Mutating a nanobody against the chaperone SycN

The target is the type III secretion chaperone SycN from Comamonas.

Target sequence: MSMEQALADLGHRIGIAALAPGPNDSLQLRFASGAALGVARQGEQVVVHLSEPVAAHEATVLLLRAMKRAALPEAGAAAIQPGLFSADGQDWLVLALRLAEQGLGARELEQAMQGLQTLLQRLRSD

Starting nanobody, numbered sequentially along the chain like the target: QVQLVESGGGLVQAGGSLRLSCAASGRTSSILAVGWFRQAPGKEREFVAVVAWRSDLTDYAHSVKGRFTISRDNAKNTVYLQMNSLKPEDTAVYYCAVTLRPRPPEPYDYWGQGTQVTVSS

Here is the predicted structure of the unmutated complex.
């Protein structure tokens, strides 16, 4: 199943019409919180990533926590890959998953999104 | 791309010490953090210790606090794990891993091939 079909099916399941990638084979959603969810095709993989702004003095501590917690992927699940980047004077923590596009469905996308969200919440709560 | 080579494993009696090394080569200027992980037979891989590349911030698994010390030498692109007061339950393959500043489409992290540590009673 293609990324396009998986996104369309996900949109149907969650009530968002016309959920589809843009011209760069990617989709990004911004939330009121300032967090950004992205889905992008890269070769034969689909990358799902969740990023949020972080204070500069917290960035490294949060990265280390993410590396500590993301090292234990569940059996059959893709490993979460943490990172840091800077844009427009703001530091961002990014959590990413890579999924094979072959066989990808709405359920796998939703599980990836939930996994990233759960890890992000745990990093903030200690 | 980054290449990671672990060394320093071996057989040691309980109560003994070992020092593991993780040498990085390739795109090392983008390294953000380096961690040590371990996997015993039949168990899932577990976190051991992590250090930031540009500061002295560290963290440890509860089971190794006070016994293990992670350190780094940026001039040699190498991270060390000093393991003291070793116990049989520390027996595992030890892996290092790095997290890099993102450069899509490349992965954010890389893993070494592992080095065996065996602690006999």
């Amino acid at each position: 199943m293609s990324m396009e079909q998986a996104l369309a099916d996900l949109g149907h399941r969650i009530g968002i019409a016309a959920l589809a990638p843009g011209p760069n084979d990617s989709l990004q959603l911004r939330f009121a919180s300032g967090a950004a969810l992205g889905v992008a095709r890269q070769g034969e993989q689909v990358v799902v990533h969740l990023s949020e702004p972080v204070a500069a003095h917290e960035a490294t501590v949060l990265l280390l926590r993410a590396m500590k917690r993301a090292a234990l992927p569940e059996a059959g699940a893709a490993a979460i890959q943490p990172g840091l980047f800077s844009a427009d004077g703001q530091d961002w923590l990014v959590l990413a998953l890579r999924l094979a596009e072959q066989g990808l469905g709405a359920r796998e996308l939703e599980q990836a999104m939930q996994g990233l969200q759960t890890l992000l919440q745990r990093l903030r709560s200690d | 791309q980054v290449q990671l080579v672990e060394s320093g494993g071996g057989l040691v009696q309980a109560g003994g010490s070992l020092r593991l090394s993780c040498a990085a080569s390739g795109r090392t200027s983008s390294i953000l953090a380096v961690g040590w992980f371990r996997q015993a037979p039949g168990k899932e891989r577990e976190f051991v210790a992590v250090v930031a590349w540009r500061s002295d911030l560290t963290d440890y698994a509860h089971s190794v606090k006070g016994r293990f010390t992670i350190s780094r030498d940026n001039a040699k692109n190498t991270v060390y794990l000093q393991m003291n007061s070793l116990k049989p339950e520390d027996t595992a393959v030890y892996y290092c891993a790095v997290t890099l500043r993102p450069r899509p489409p490349e992965p954010y992290d890389y893993w070494g091939q592992g080095t065996q540590v065996t602690v006999s009673s």

All structures and binding effects here are computed, and none is measured.

Problem: Round 1 mutates the nanobody's CDR2 serine 55 to glycine. What happens?

Solution: Predicted affinity is essentially unchanged, so the starting design remains the running best. Ser55 only grazes the target's Thr60, and glycine makes no steady contact. The serine side chain apparently contributes little.

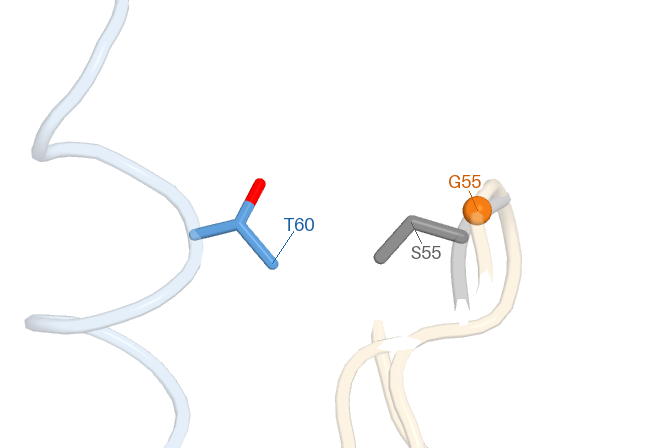
Serine 55 to glycine near the target's Thr60, with the old side chain gray, the new one orange and target residues blue. Here and below, any dashes link polar atoms that lie close in one sampled model; a bond that most other predictions lack is treated as absent in the text.

Problem: Round 2 tries serine 55 to glutamine. How does it fare?

Solution: Predicted affinity increases, and Gln55 joins the running best. Glutamine hydrogen-bonds to the target's Thr60 and rests against it, probably because its longer polar side chain spans a gap that serine cannot. The binder's Ala52 and Pro105 also gain contact with the target's Leu64 and Gln42, respectively.

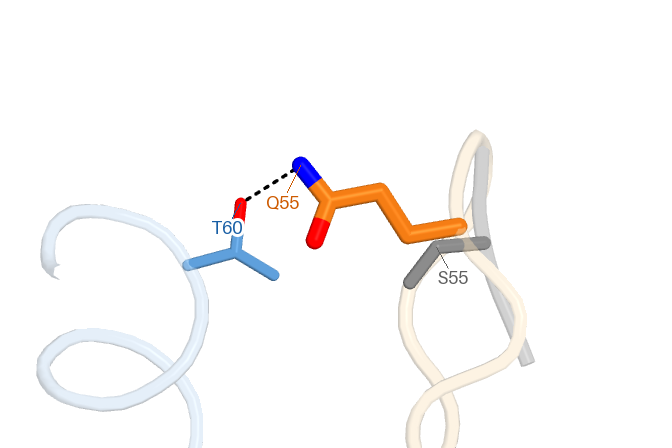
Serine 55 to glutamine, with the target's Thr60.

Problem: What follows in round 3 from glycine 35 to leucine in CDR1, together with threonine 99 to aspartate in CDR3?

Solution: Predicted affinity decreases sharply, and the pair is dropped. Gly35 brushes the target's Met67 and Thr99 lies against it, but the mutant cannot be placed reliably on the target. Leucine may crowd this spot, or aspartate may bury a charge beside a nonpolar side chain; the effects cannot be separated.

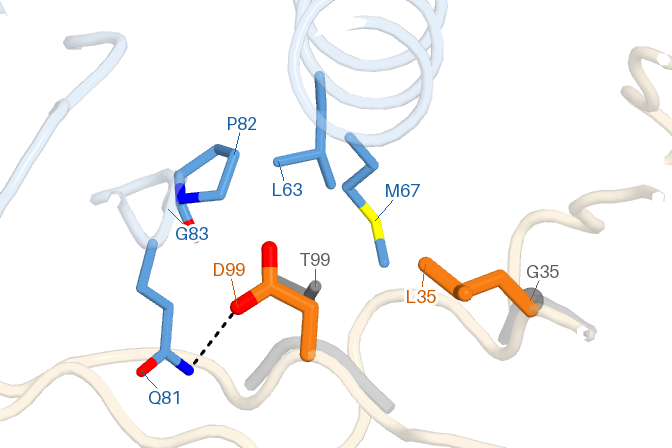
Glycine 35 to leucine and threonine 99 to aspartate, with the target's Leu63, Met67, Gln81, Pro82 and Gly83.

Problem: Round 4 changes CDR1 alanine 33 to valine. What is the effect?

Solution: Predicted affinity decreases, so alanine stays. Valine presses on the target's helical Leu63, Leu64 and Met67, which alanine only skims, while the binder's Ala52 loses Leu64. The added bulk may push neighbors out of place, so more contact at one position need not help.

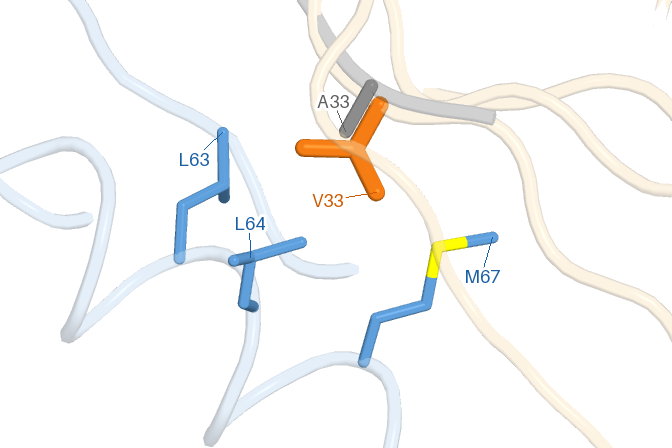
Alanine 33 to valine, with the target's Leu63, Leu64 and Met67.

Problem: How does round 5 turn out, with leucine 57 to serine in CDR2?

Solution: The mutation decreases predicted affinity and is discarded. Leu57 covers the target's Thr60, Val61 and Leu64, whereas serine hardly reaches Thr60 and Leu64 and misses Val61. A small polar side chain probably leaves this largely hydrophobic helix face exposed.

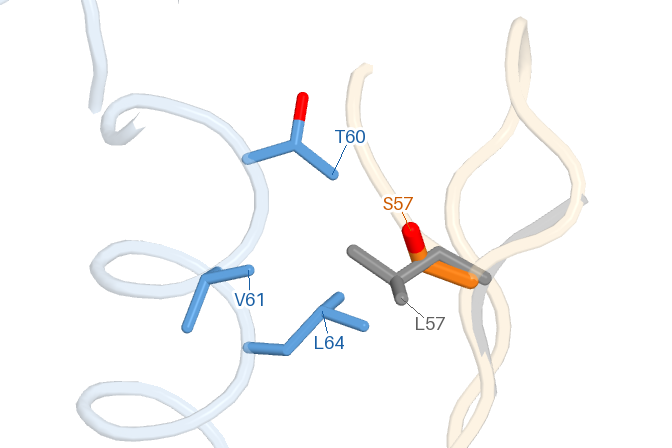
Leucine 57 to serine, with the target's Thr60, Val61 and Leu64.

Problem: Round 6 takes CDR2 aspartate 59 to glutamate. What does the extra methylene do?

Solution: Predicted affinity decreases, and aspartate is retained. Both acids form a salt bridge with the target's Lys68, but aspartate also nestles against that lysine, while glutamate leans on Leu64 instead. Length seems to matter as well as charge.

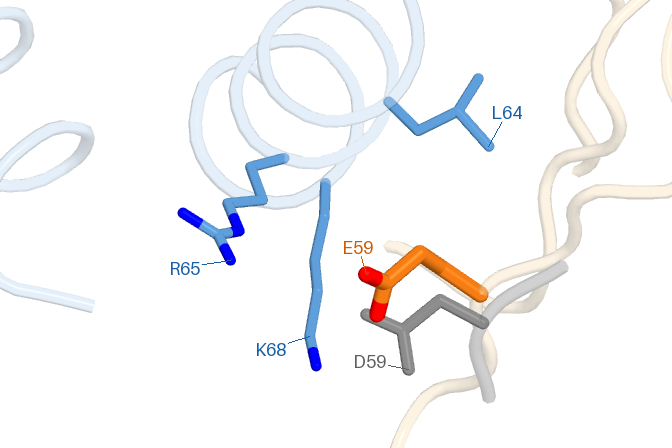
Aspartate 59 to glutamate, with the target's Leu64, Arg65 and Lys68.

Problem: In round 7, the mutation is proline 104 to isoleucine in CDR3. What results?

Solution: There is a decrease in predicted affinity, so proline stays. Pro104 has only a glancing contact with the target's Gln42, and isoleucine has no steady one. Further along, the binder's Tyr108 loses the target's Val94 and Ala96, and its Asp109 no longer packs against Gln81. Proline's rigid ring may hold the loop in shape for these residues.

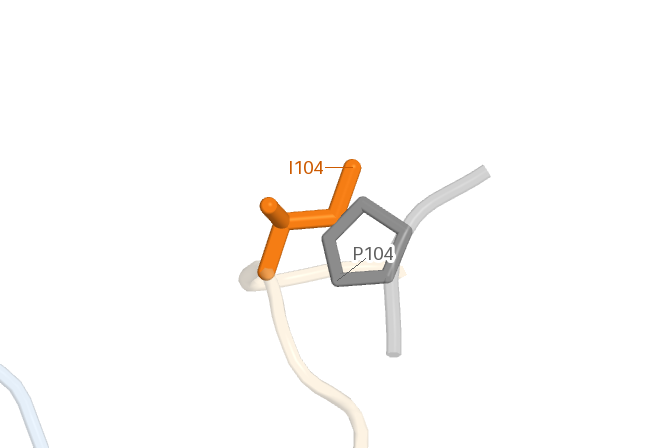
Proline 104 to isoleucine, with the old binder laid onto the new pose and no target residue close enough to draw.

Problem: What does round 8 yield with leucine 32 to tyrosine in CDR1?

Solution: Predicted affinity decreases, leaving the running best as it is. Leu32 sits against the target's Leu63, Gly83 and Leu84, where a helix meets a strand. Tyrosine keeps the leucines but loses Gly83, suggesting that a flat ring fits this recess less well.

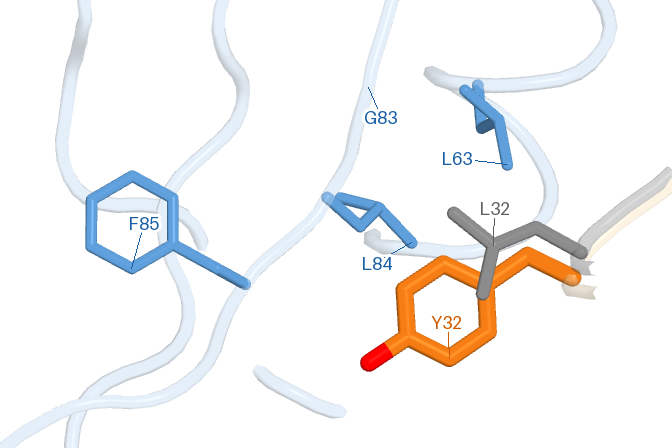
Leucine 32 to tyrosine, with the target's Leu63, Gly83, Leu84 and Phe85.

Problem: Round 9 combines leucine 32 to proline with CDR3 proline 105 to histidine. How does the pair do?

Solution: A large decrease in predicted affinity rules it out. Pro32 reaches only the target's Leu63. His105 has no steady contact, losing proline's packing against the target's Gln42 and its backbone hydrogen bond to Arg98. The binder's Glu106 loses its backbone bond to Arg98 too. Moving prolines into and out of loops can reshape them, and either mutation could be responsible.

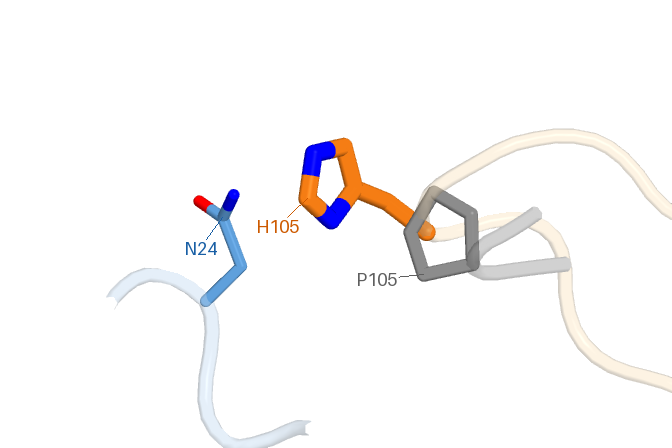
Proline 105 to histidine, with the old binder laid onto the new pose and the target's Asn24 drawn.

Problem: Round 10 tests leucine 32 to isoleucine. How do the isomers compare?

Solution: Predicted affinity decreases, so leucine remains. Isoleucine holds the target's Leu63 and Leu84 but, like tyrosine and proline, misses Gly83. The binder's Ala33 gains contact with the target's Met67, apparently without compensating. Leucine's shape seems to matter beyond its hydrophobicity.

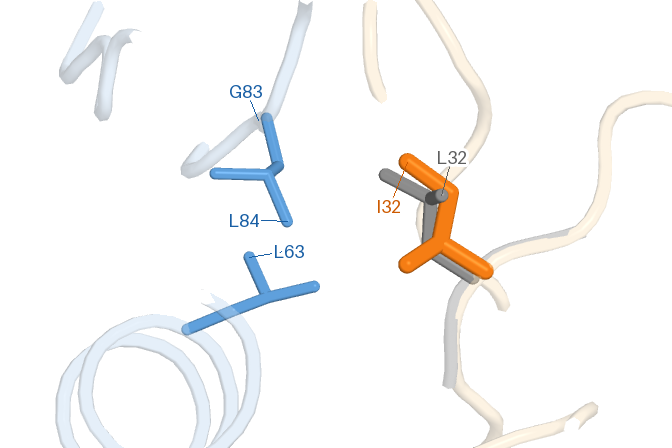
Leucine 32 to isoleucine, with the target's Leu63, Gly83 and Leu84.

Problem: What comes of aspartate 59 to tyrosine in round 11?

Solution: Predicted affinity decreases greatly, and the mutation is set aside. No dependable binding pose emerges, so new contacts cannot be read. Tyrosine removes the charge that pairs with the target's Lys68 and adds bulk, both plausible costs given that even glutamate falls short.

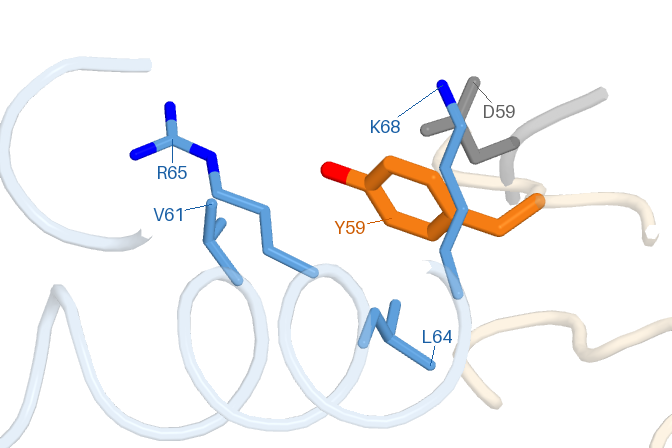
Aspartate 59 to tyrosine, with the target's Val61, Leu64, Arg65 and Lys68.

Problem: Round 12 pairs leucine 32 to isoleucine with CDR3 aspartate 109 to phenylalanine. What is the net effect?

Solution: Predicted affinity increases, and both mutations enter the running best. Ile32 again misses the target's Gly83. Phe109 gives up aspartate's hydrogen bond to the target's Gln81 but lies against both Gln81 and Pro82, and the binder's Tyr108 gains a hydrogen bond to the Gln81 backbone. Some contacts lapse, including the bond from the binder's Glu106 backbone to the target's Arg98. Since Ile32 alone is unfavorable in round 10, the gain probably comes from phenylalanine, whose ring suits a proline surface.

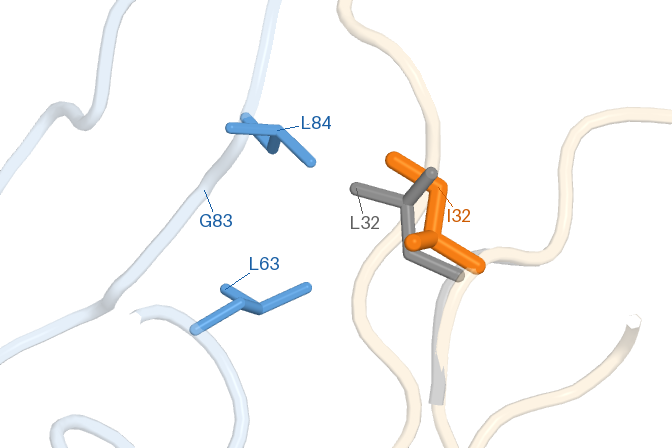
Leucine 32 to isoleucine, with the target's Leu63, Gly83 and Leu84.

Problem: Round 13 mutates CDR3 tyrosine 108 to valine. What happens?

Solution: Predicted affinity decreases, and tyrosine is kept. Besides bonding to the target's Gln81 backbone, Tyr108 spreads over Gln81, Pro82, Gly83 and Val94. Valine makes no steady contact, presumably being too short to reach these strands.

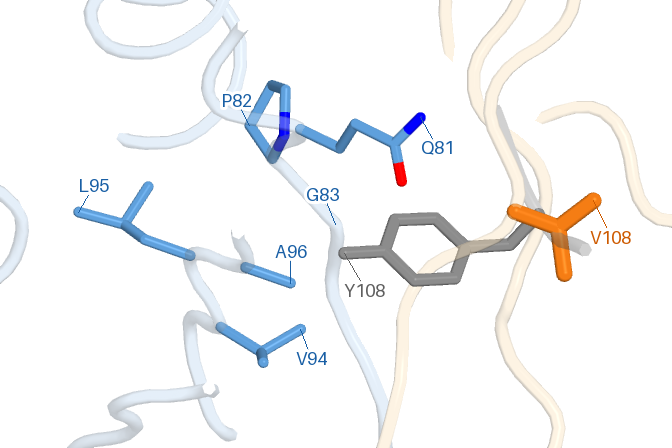
Tyrosine 108 to valine, with the target's Gln81, Pro82, Gly83, Val94, Leu95 and Ala96.

Problem: How does round 14 fare with threonine 99 to alanine plus tyrosine 108 to lysine?

Solution: The decrease in predicted affinity is large, and neither mutation is kept. Thr99 touches the target's Leu63 and hydrogen-bonds to its Pro82 backbone; alanine, lacking a hydroxyl, contacts only Met67. Lys108 abandons tyrosine's contacts and lies against the target's Arg98, where like charges may repel. Each mutation's share is unknown.

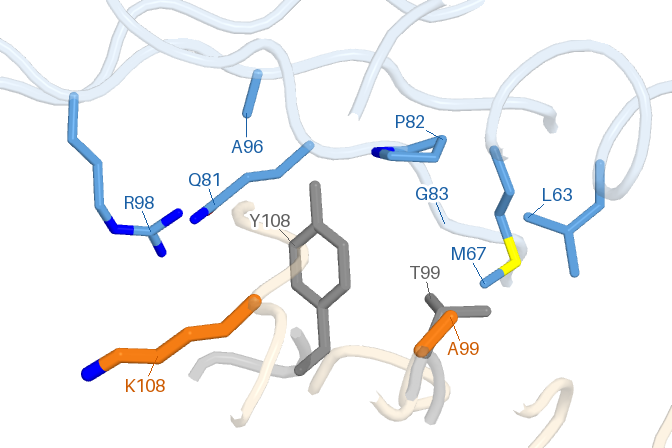
Threonine 99 to alanine and tyrosine 108 to lysine, with the target's Leu63, Met67, Gln81, Pro82, Gly83 and Arg98.

Problem: Round 15 makes two CDR3 mutations, arginine 101 to phenylalanine and tyrosine 108 to leucine. What follows?

Solution: Predicted affinity decreases, so the running best stands. Phe101, like arginine, only skims the target's Leu84. Leu108 retains the target's Gln81 and Pro82 but loses Gly83, Val94 and the hydrogen bond. That agrees with a need for tyrosine's reach and polarity, though Phe101 may also contribute.

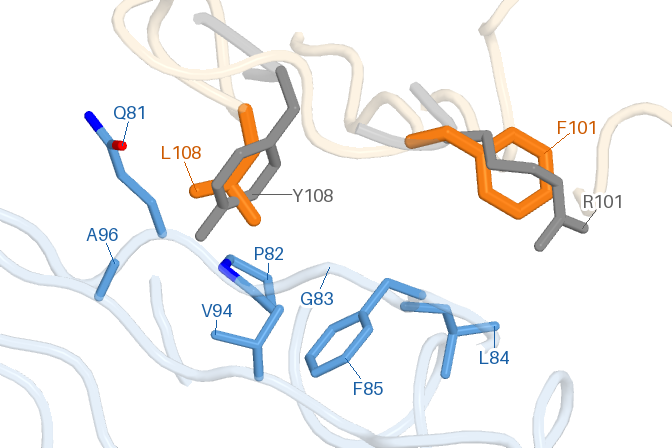
Arginine 101 to phenylalanine and tyrosine 108 to leucine, with the target's Gln81, Pro82, Gly83, Leu84 and Val94.

Problem: What does valine 50 to isoleucine in CDR2 do in round 16?

Solution: Predicted affinity decreases steeply, and valine stays. Both side chains contact the target's Leu64 and Met67. The binder's Thr99 and Phe109 gain Met67, while its Tyr60 loses a backbone hydrogen bond to the target's Lys68. Crowding is possible, but the contacts do not explain so large an effect.

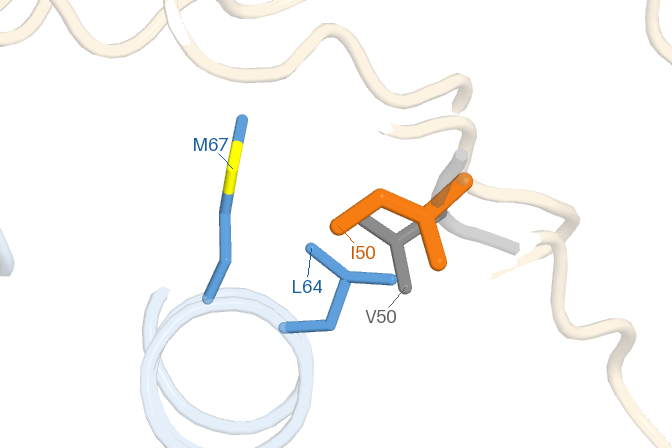
Valine 50 to isoleucine, with the target's Leu64 and Met67.

Problem: Round 17 changes CDR3 proline 102 to alanine. What is the outcome?

Solution: Predicted affinity increases, and Ala102 is carried into the running best. Proline rests on the target's Leu84 and Phe85, whereas alanine forms a backbone-to-backbone hydrogen bond with Leu84. Alanine has the backbone NH that proline lacks, which may let the loop pair with this strand. The binder's Thr99, Arg103 and Pro104 also gain the target's Met67, Phe85 and His49, respectively.

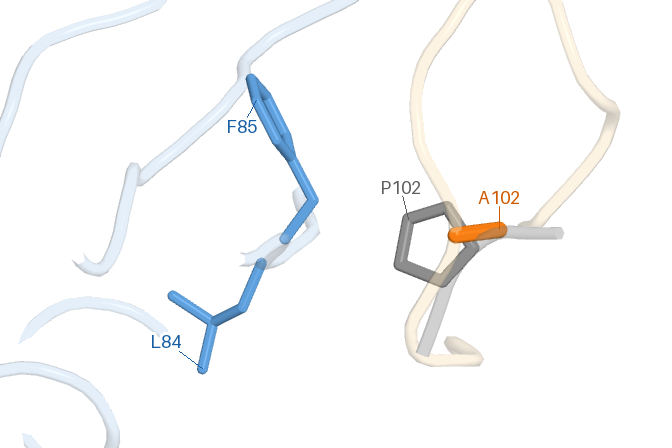
Proline 102 to alanine, with the target's Leu84 and Phe85.

Problem: Round 18 joins glutamine 55 to glycine with tyrosine 108 to glutamate. How does this compare?

Solution: Predicted affinity decreases, and both are discarded. Neither new residue has a steady contact. Gly55 forfeits the target's Thr60, and Glu108 loses the Gln81 hydrogen bond and the surface running from Gln81 to Ala96 across the strands. Earlier rounds suggest that both losses matter, but do not apportion them.

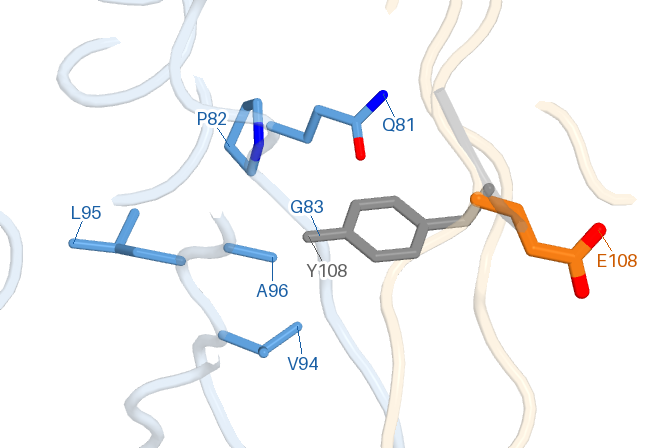
Tyrosine 108 to glutamate, with the target's Gln81, Pro82, Gly83, Val94, Leu95 and Ala96.

The overall best is the design from round 17, carrying Ile32, Gln55, Ala102 and Phe109. Its predicted affinity is far higher than the starting design's, and its interface is modelled with confidence.

Final sequence: QVQLVESGGGLVQAGGSLRLSCAASGRTSSIIAVGWFRQAPGKEREFVAVVAWRQDLTDYAHSVKGRFTISRDNAKNTVYLQMNSLKPEDTAVYYCAVTLRARPPEPYFYWGQGTQVTVSS

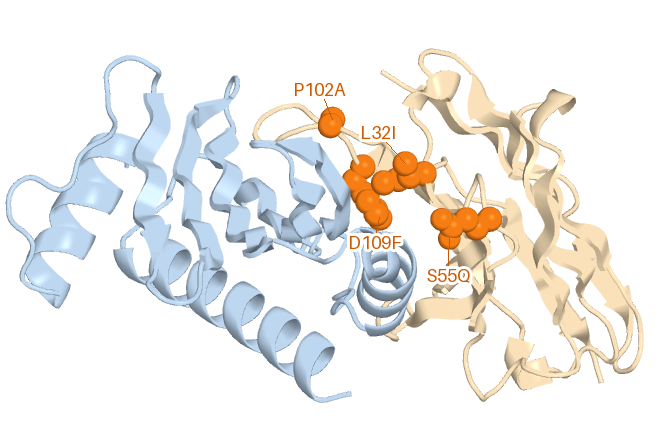
The whole final complex, with the target pale blue, the binder pale orange and side chains that differ from the start as orange spheres.

Along the target's helix from Thr60 to Lys68, the predictions favor closely sized hydrophobic side chains flanked by polar partners. The binder's Val50 and Leu57 cover the nonpolar face, Gln55 bonds to the target's Thr60, and Asp59 pairs with its Lys68. Binder position 32 suits an aliphatic residue. Leucine beats isoleucine when compared alone, but is untested alongside Phe109.

On the target's strands, the predictions favor aromatic rings and backbone hydrogen bonds from CDR3. Tyr108 and Phe109 cover the target's Gln81 and Pro82, Thr99 bonds to its Pro82 backbone, and Ala102 pairs with its Leu84. The binder's Pro104 appears to shape the loop, while Pro105 and Glu106 bond through their backbones to the target's Arg98.

The predictions argue against extra bulk at binder positions 33 and 50, a small polar residue at 57, a longer or aromatic residue at 59, and replacing Pro104 or Tyr108. Changes at 35, 99 and 105 also warrant caution, although they are tested only in pairs.